# Shaping a minibinder for a putative Se/S carrier protein

The target is a putative Se/S carrier protein-like domain-containing protein from Campylobacterota, possibly just one domain of it.

Target sequence: MRGYFLLFTTSSALYAHELLGEIEAYKVSLVPTPREFSSDCGMAVYIEGEEIETAMHCLDEHRIEYEFKSVS

The site is mostly helical. It runs from the target's small polar T10 and S11, past the hydrophobic surfaces of L14 and Y15, to H17 and the acidic E18 and E22.

The starting binder has 94 residues and meets this site with its second and third helices: SMLKAQLDKLIKQHHVIVDFLEGKDSEEAKFEKPIAEFFIKRMERAIADPNISAEKMKELISNARIFKENVLENAGKLSGDQEEVARLKREAGN

Structure prediction before any mutation:
């Protein structure tokens, strides 16, 4: 599984990146938001891992609003 | 090293930000404070790690600076006390 968390503020993007980076099962990067994805924030969190539900649960617990865009 | 010295400076600046956010009631201030605290922990870990790569340190430095600059830019929305905001920008700037 690969995809992007699109965040709505600079602080949310930075926080999501730091939180998800604590989870060994994921490889995460803070990247410029891909141009095909409209966003209020110029940064997104790219993620690779086996499943997305743990990452979504983490962000939900910290009350971070996001959209997730899967890539193949 | 030069990168660990930059991390040290950023840690001090993030402590100034934590002190500025302490006790503020707005939802934005409550959201920002734990982020600053998390960055302090990550930077302290990076300084303590003898095997950390220069690439990882540069990424952390860049992200911590962006966070700090974002808080400073929005400080006037977080506090109506102009002297407090001026002090924050003076002490955590650069």
């Amino acid at each position: 599984m690969r995809g992007y968390f699109l965040l709505f503020t600079t602080s949310s993007a930075l926080y999501a990146h730091e939180l998800l980076g604590e989870i060994e099962a994921y490889k995460v990067s803070l990247v410029p938001t891909p141009r095909e994805f409209s966003s209020d924030c110029g940064m997104a969190v790219y993620i690779e891992g086996e499943e997305i539900e743990t990452a979504m649960h983490c962000l939900d617990e910290h009350r971070i609003e996001y959209e997730f865009k899967s890539v193949s | 090293s030069m990168l660990k010295a930059q991390l040290d400076k950023l840690i001090k600046q993030h402590h100034v930000i934590v002190d500025f956010l302490e006790g503020k009631d707005s939802e934005e201030a409550k959201f920002e404070k734990p982020i600053a605290e998390f960055f302090i922990k990550r930077m302290e870990r990076a300084i303590a790690d003898p095997n950390i790569s220069a690439e990882k340190m540069k990424e952390l430095i860049s992200n911590a600076r962006i966070f700090k600059e974002n808080v400073l830019e929005n400080a006037g929305k977080l506090s109506g006390d102009q002297e407090e905001v001026a002090r924050l920008k003076r002490e955590a700037g650069n």

All structures and effects on binding are presumably sensible estimates from a model that predicts structure, not measurements. Each design makes replacements in the parent sequence, meaning the best binder so far.

## The helix pair along the target's S11, L14 and Y15

The first design changes I to W at position 35, in helix 2, where isoleucine rests against the target's S11 and Y15. Predicted affinity is far lower. The binder can no longer be placed reliably, perhaps because the indole ring is too bulky for this space.

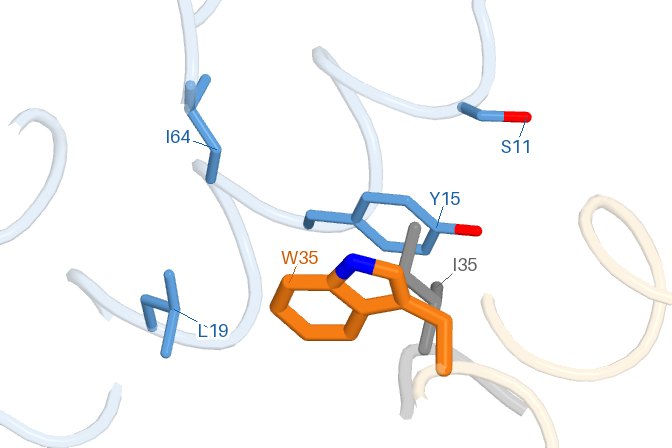
I to W at position 35 near the target's S11, Y15, L19 and I64, with the old side chain gray, the new one orange and target residues blue. Here and below, any dashes link polar atoms that lie close in one sampled model; some don't hold up in repeat predictions, and the text doesn't count them.

The next design pairs R to L at position 45, in helix 2, with N to G at position 63, in helix 3. The arginine forms a salt bridge with the target's E22, and the asparagine touches its L14. The pair is predicted to weaken binding. Leucine finds no lasting partner and glycine only grazes L14, so either loss could be responsible.

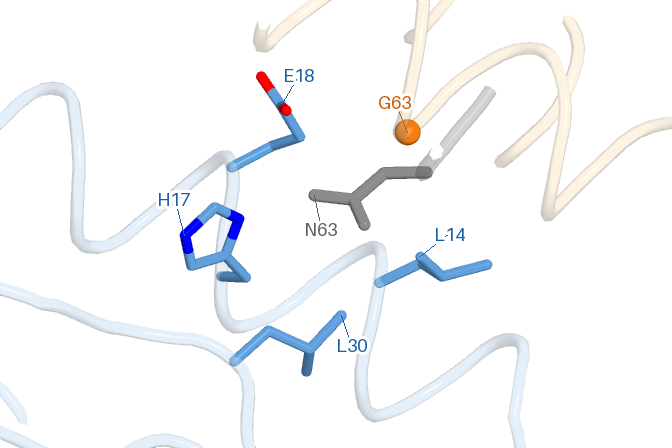
N to G at position 63, with the target's L14, H17, E18 and L30.

Changing I to S at position 35 revisits the contact with the target's S11 and Y15. This design is predicted to bind much worse. Again no reliable arrangement emerges, and a small polar serine probably cannot supply the hydrophobic surface that isoleucine offers.

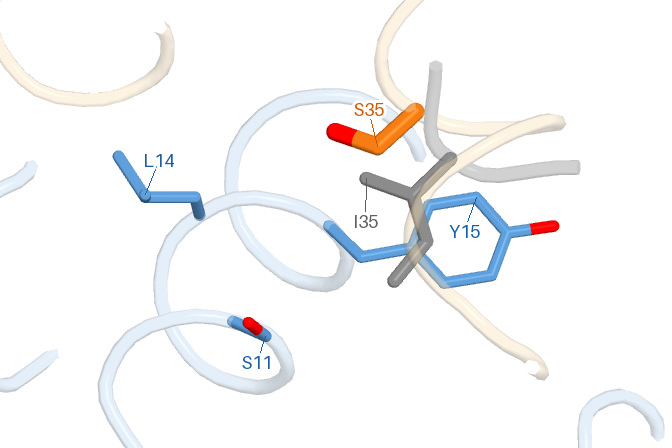
I to S at position 35, beside the target's S11, L14 and Y15.

In helix 3, I to M at position 66 replaces a side chain lying against the target's L14. Predicted binding is stronger, and this becomes the parent sequence. Methionine also meets L14, and its longer, flexible chain may fit more comfortably. Elsewhere, the binder's K56 gains a hydrogen bond to the backbone of target G21, binder E59 approaches the similarly charged target E18, and binder F67 leaves L14.

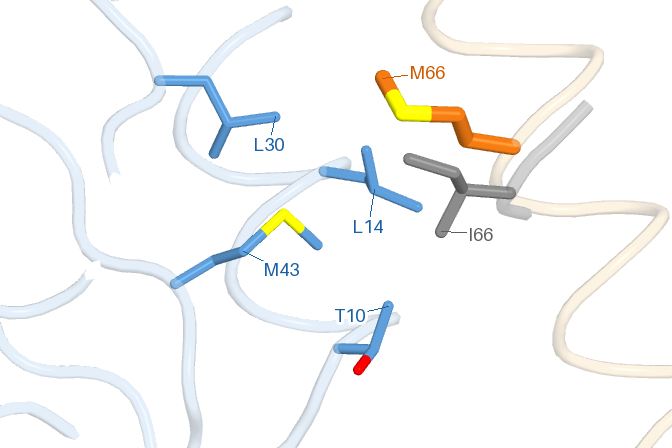
I to M at position 66, among the target's T10, L14, L30 and M43.

With M66 carried forward, I to T at position 35 puts another branched residue where isoleucine meets the target's S11 and Y15. Predicted affinity is much lower. Threonine retains only Y15, and the binder's K56 loses its hydrogen bond, although its F31 gains contacts. A hydroxyl group is likely costly to bury here.

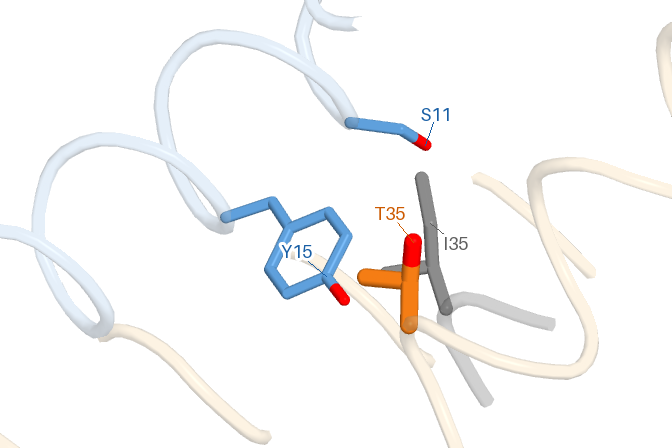
I to T at position 35, with the target's S11 and Y15.

Next comes M to V at position 66, where methionine covers the target's L14. The design is predicted to bind worse. Valine still reaches L14, but the binder's K56 hydrogen bond disappears. A short, branched side chain may fit this surface less well than methionine.

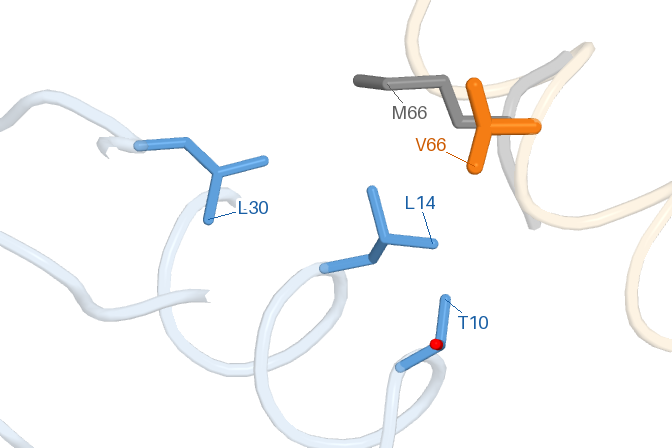
M to V at position 66, near the target's T10, L14 and L30.

## The ends of the site and the face of helix 3

One design combines R to Y at position 45 with N to I at position 70. The arginine pairs with the target's E22, while the asparagine, in helix 3, touches target T10 and hydrogen bonds to S11. Predicted binding is far weaker. Tyrosine makes no persistent contact, isoleucine keeps only T10, and the binder's K56 and F67 also lose contacts. Giving up polar interactions at both ends probably matters, though the replacements cannot be separated.

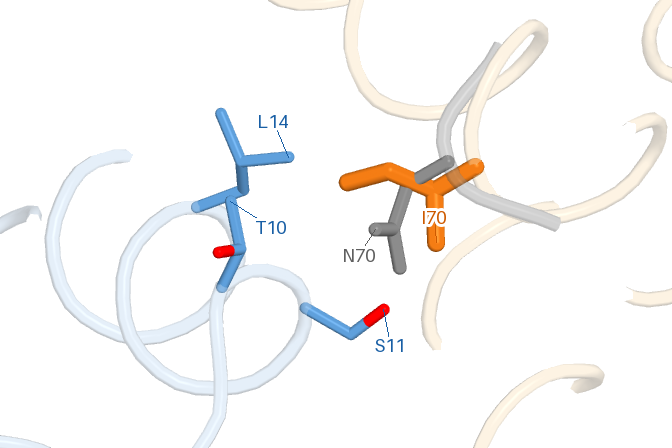
N to I at position 70, with the target's T10, S11 and L14.

Replacing E with K at position 32 reverses the charge of a helix 2 residue that hydrogen bonds to the target's S11. This is predicted to weaken binding greatly. Lysine hardly reaches S11, and the binder's K56 and F67 again lose contacts. Glutamate can accept a hydrogen bond whereas lysine's side chain only donates, which may explain the difference.

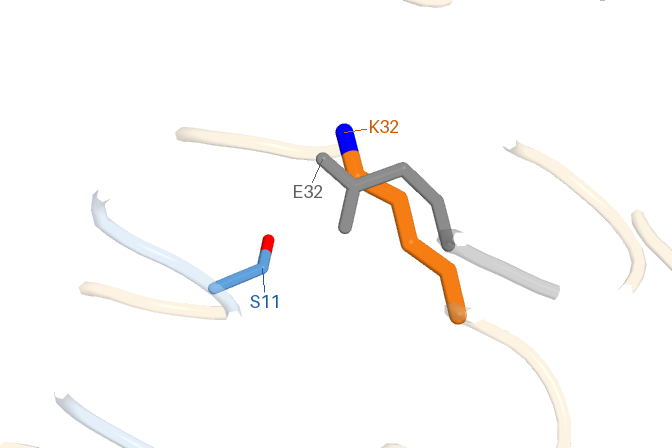
E to K at position 32, beside the target's S11.

The following design changes F to L at position 67, in helix 3, where the ring now lies against the target's S11. Predicted affinity is essentially unchanged, and the parent sequence stays. Leucine contacts both S11 and target L14, suggesting that a sizeable hydrophobic group suffices without being aromatic.

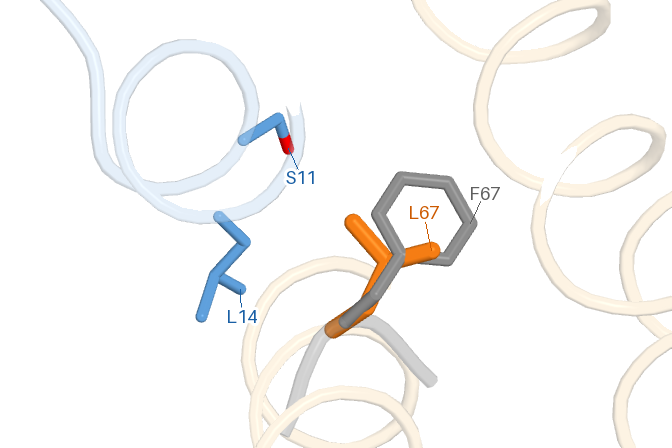
F to L at position 67, with the target's S11 and L14.

N to Y at position 63 replaces an asparagine that, in this parent sequence, hydrogen bonds to the target's H17 and E18. Predicted binding is weaker. Tyrosine leans on the target's L14, H17 and L30, but those hydrogen bonds vanish, as does the one from binder K56. The added packing apparently does not repay the lost polar interactions.

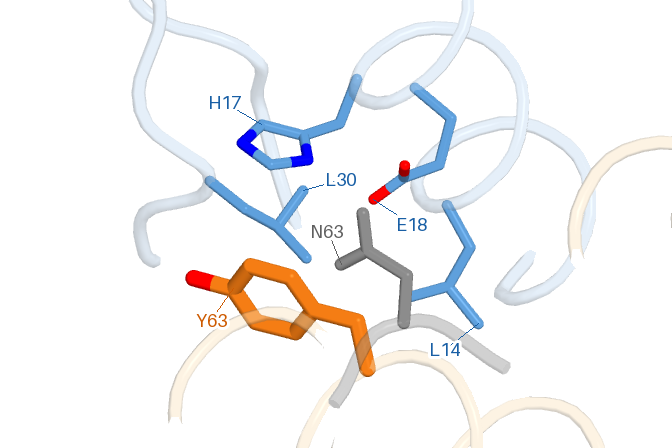
N to Y at position 63, among the target's L14, H17, E18 and L30.

## The acidic patch and the neighbouring hydrophobic surface

In helix 2, R to K at position 42 exchanges a residue that forms salt bridges with the target's E18 and E22. The design is predicted to bind better and becomes the parent sequence. Lysine keeps both bridges, lies along both glutamates and hydrogen bonds to the backbone of E18. Its smaller charged tip may nestle more closely there. The binder's K56 hydrogen bond is lost, so that bond seems dispensable.

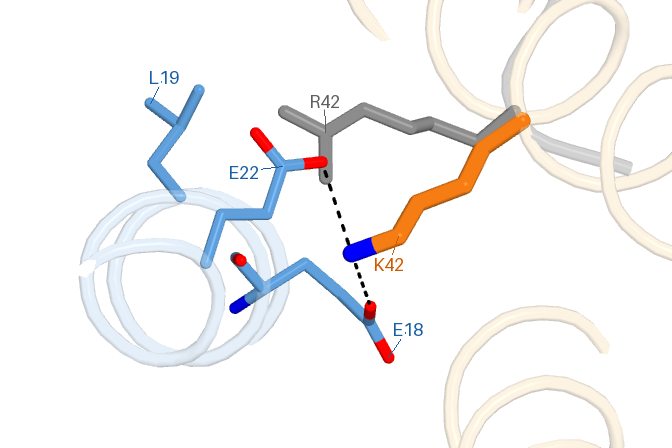
R to K at position 42, near the target's E18, L19 and E22.

E to T at position 59 comes together with F to T at position 67, both in helix 3. The glutamate touches the target's H17 and sits near its E18, while the phenylalanine meets its S11. Predicted affinity is far lower. Both threonines merely brush the target, and binder K42 loses its backbone hydrogen bond. They may be too short, but neither can be blamed alone.

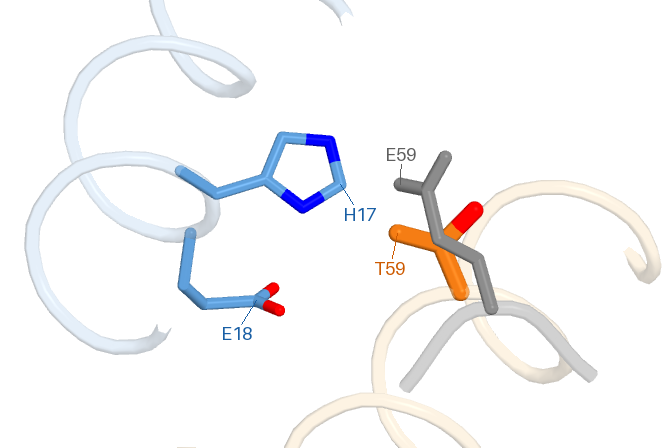
E to T at position 59, with the target's H17 and E18.

A single replacement, F to R at position 67, again alters the residue against the target's S11. This design is predicted to bind much worse. Arginine scarcely contacts S11 or L14, and the binder's I35 and N70 both lose hold of S11. A charged group here probably unsettles the surrounding packing, which leucine preserves.

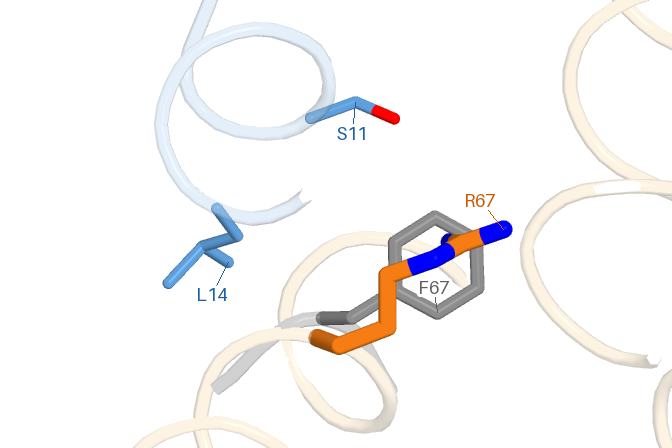
F to R at position 67, beside the target's S11 and L14.

Another design joins I to V at position 35 with E to Q at position 59. The isoleucine touches the target's S11 and Y15, and the glutamate touches its H17, close to E18. Predicted affinity is higher, and both replacements enter the parent sequence. Valine keeps Y15, while binder F31 gains contact with the target's S11 and S12. Glutamine keeps H17 without placing a negative charge beside E18.

Relief of repulsion is a plausible reason, although neither replacement is tested alone. Valine resembles threonine in shape, so their contrasting results suggest that position 35 needs to be nonpolar.

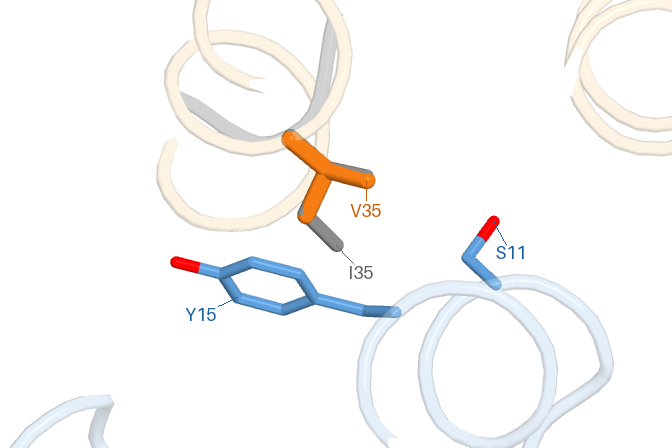
I to V at position 35, with the target's S11 and Y15.

N to D at position 63 alters a residue that now touches the target's L14 and E18 and hydrogen bonds to H17 and E18. Predicted binding is about the same, so asparagine stays. Aspartate retains the packing and the H17 bond, but trades the E18 bond for a nearby like charge. Shape and the link to H17 may matter most here, though the contacts do not explain why the charge is tolerated.

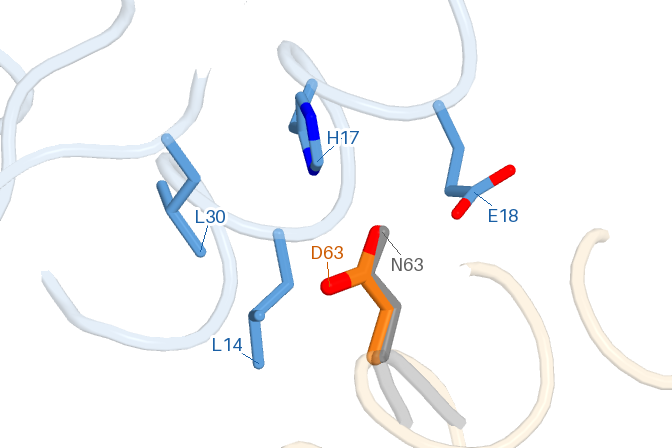
N to D at position 63, near the target's L14, H17, E18 and L30.

F to A at position 38, in helix 2, is paired with M to I at position 66. The phenylalanine spans the target's Y15, E18 and L19, and the methionine meets its L14. Together they are predicted to weaken binding sharply. Alanine reaches only Y15, isoleucine keeps L14, and the binder's K42 and R45 lose contacts at the acidic patch. Removing the ring likely contributes, but isoleucine has already compared unfavorably with methionine at position 66.

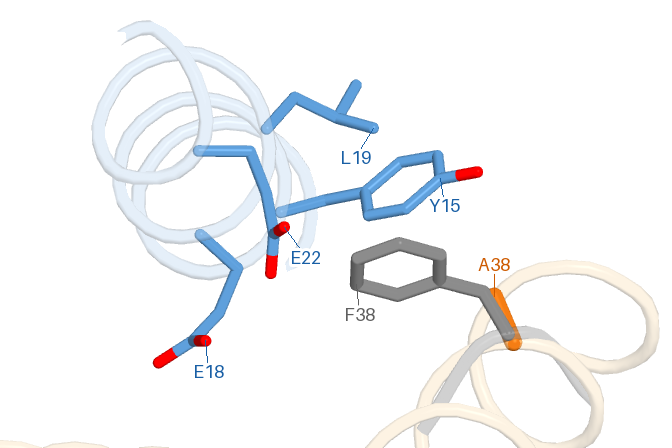
F to A at position 38, with the target's Y15, E18, L19 and E22.

Changing K to S at position 42 replaces the lysine that bridges the target's E18 and E22. Predicted affinity is lower. Serine hydrogen bonds to E22, while the binder's F38 and L60 gain contact with E22 and E18 respectively. These additions seem unable to replace a positive charge between the glutamates.

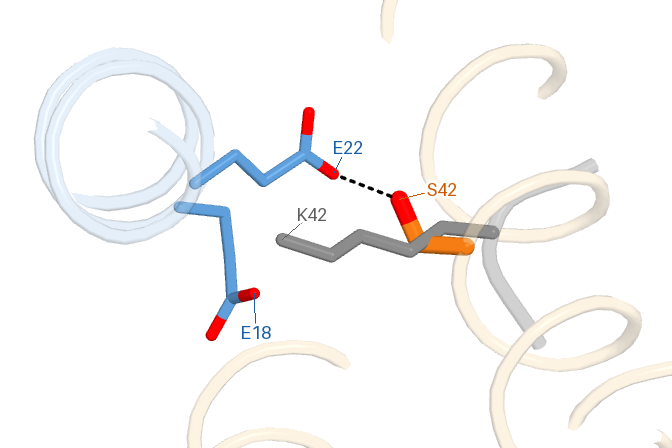
K to S at position 42, beside the target's E18 and E22.

In helix 3, L to F at position 60 enlarges a residue that only skims the target's E18. The design is predicted to bind worse. Phenylalanine now rests against E18, and the contacts offer no clear explanation. The ring may shield the charged glutamate from water without giving it a polar partner.

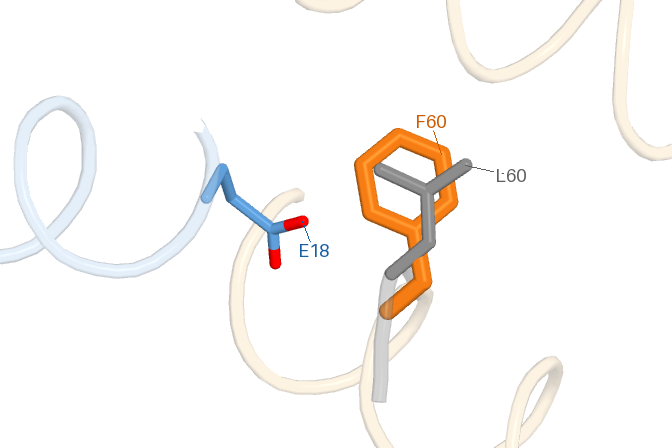
L to F at position 60, with the target's E18.

## The whole interface

The best design carries I to V at position 35, R to K at position 42, E to Q at position 59 and I to M at position 66. It is predicted to bind far better than the starting binder, and its interface is modelled with confidence.

Final sequence: SMLKAQLDKLIKQHHVIVDFLEGKDSEEAKFEKPVAEFFIKKMERAIADPNISAEKMKQLISNARMFKENVLENAGKLSGDQEEVARLKREAGN

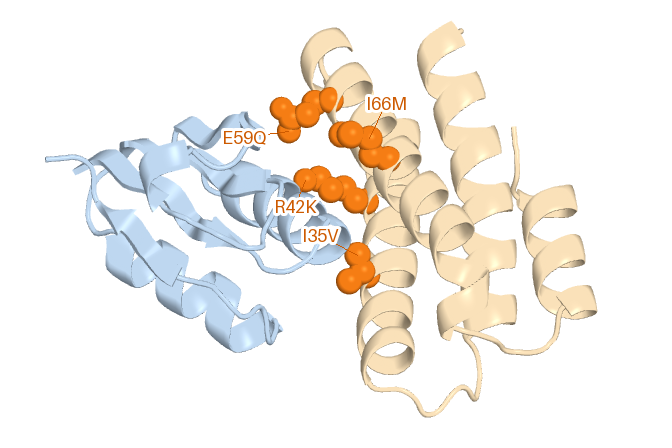
The final complex, with the target pale blue, the binder pale orange and side chains that differ from the start as orange spheres.

The predictions favor a hydrophobic centre over the target's S11, L14 and Y15. On the binder, this means compact, nonpolar valine or isoleucine at position 35, methionine at 66, and phenylalanine or leucine at 67. The binder's F31, F38 and F39 complete this surface, though none is tested alone.

Around that centre, they favor matched polar partners. The binder's E32 and N70 hydrogen bond to target S11, and asparagine or aspartate at position 63 bonds to target H17. The binder's K42 and R45 answer the acidic patch, with neutral Q59 alongside.

The predictions argue against very bulky or polar residues at binder position 35, positive charge at 32 or 67, aromatic rings at 60 or 63, and loss of the charge at 42. Here, suitable shape and chemistry appear to matter more than simply touching more of the target.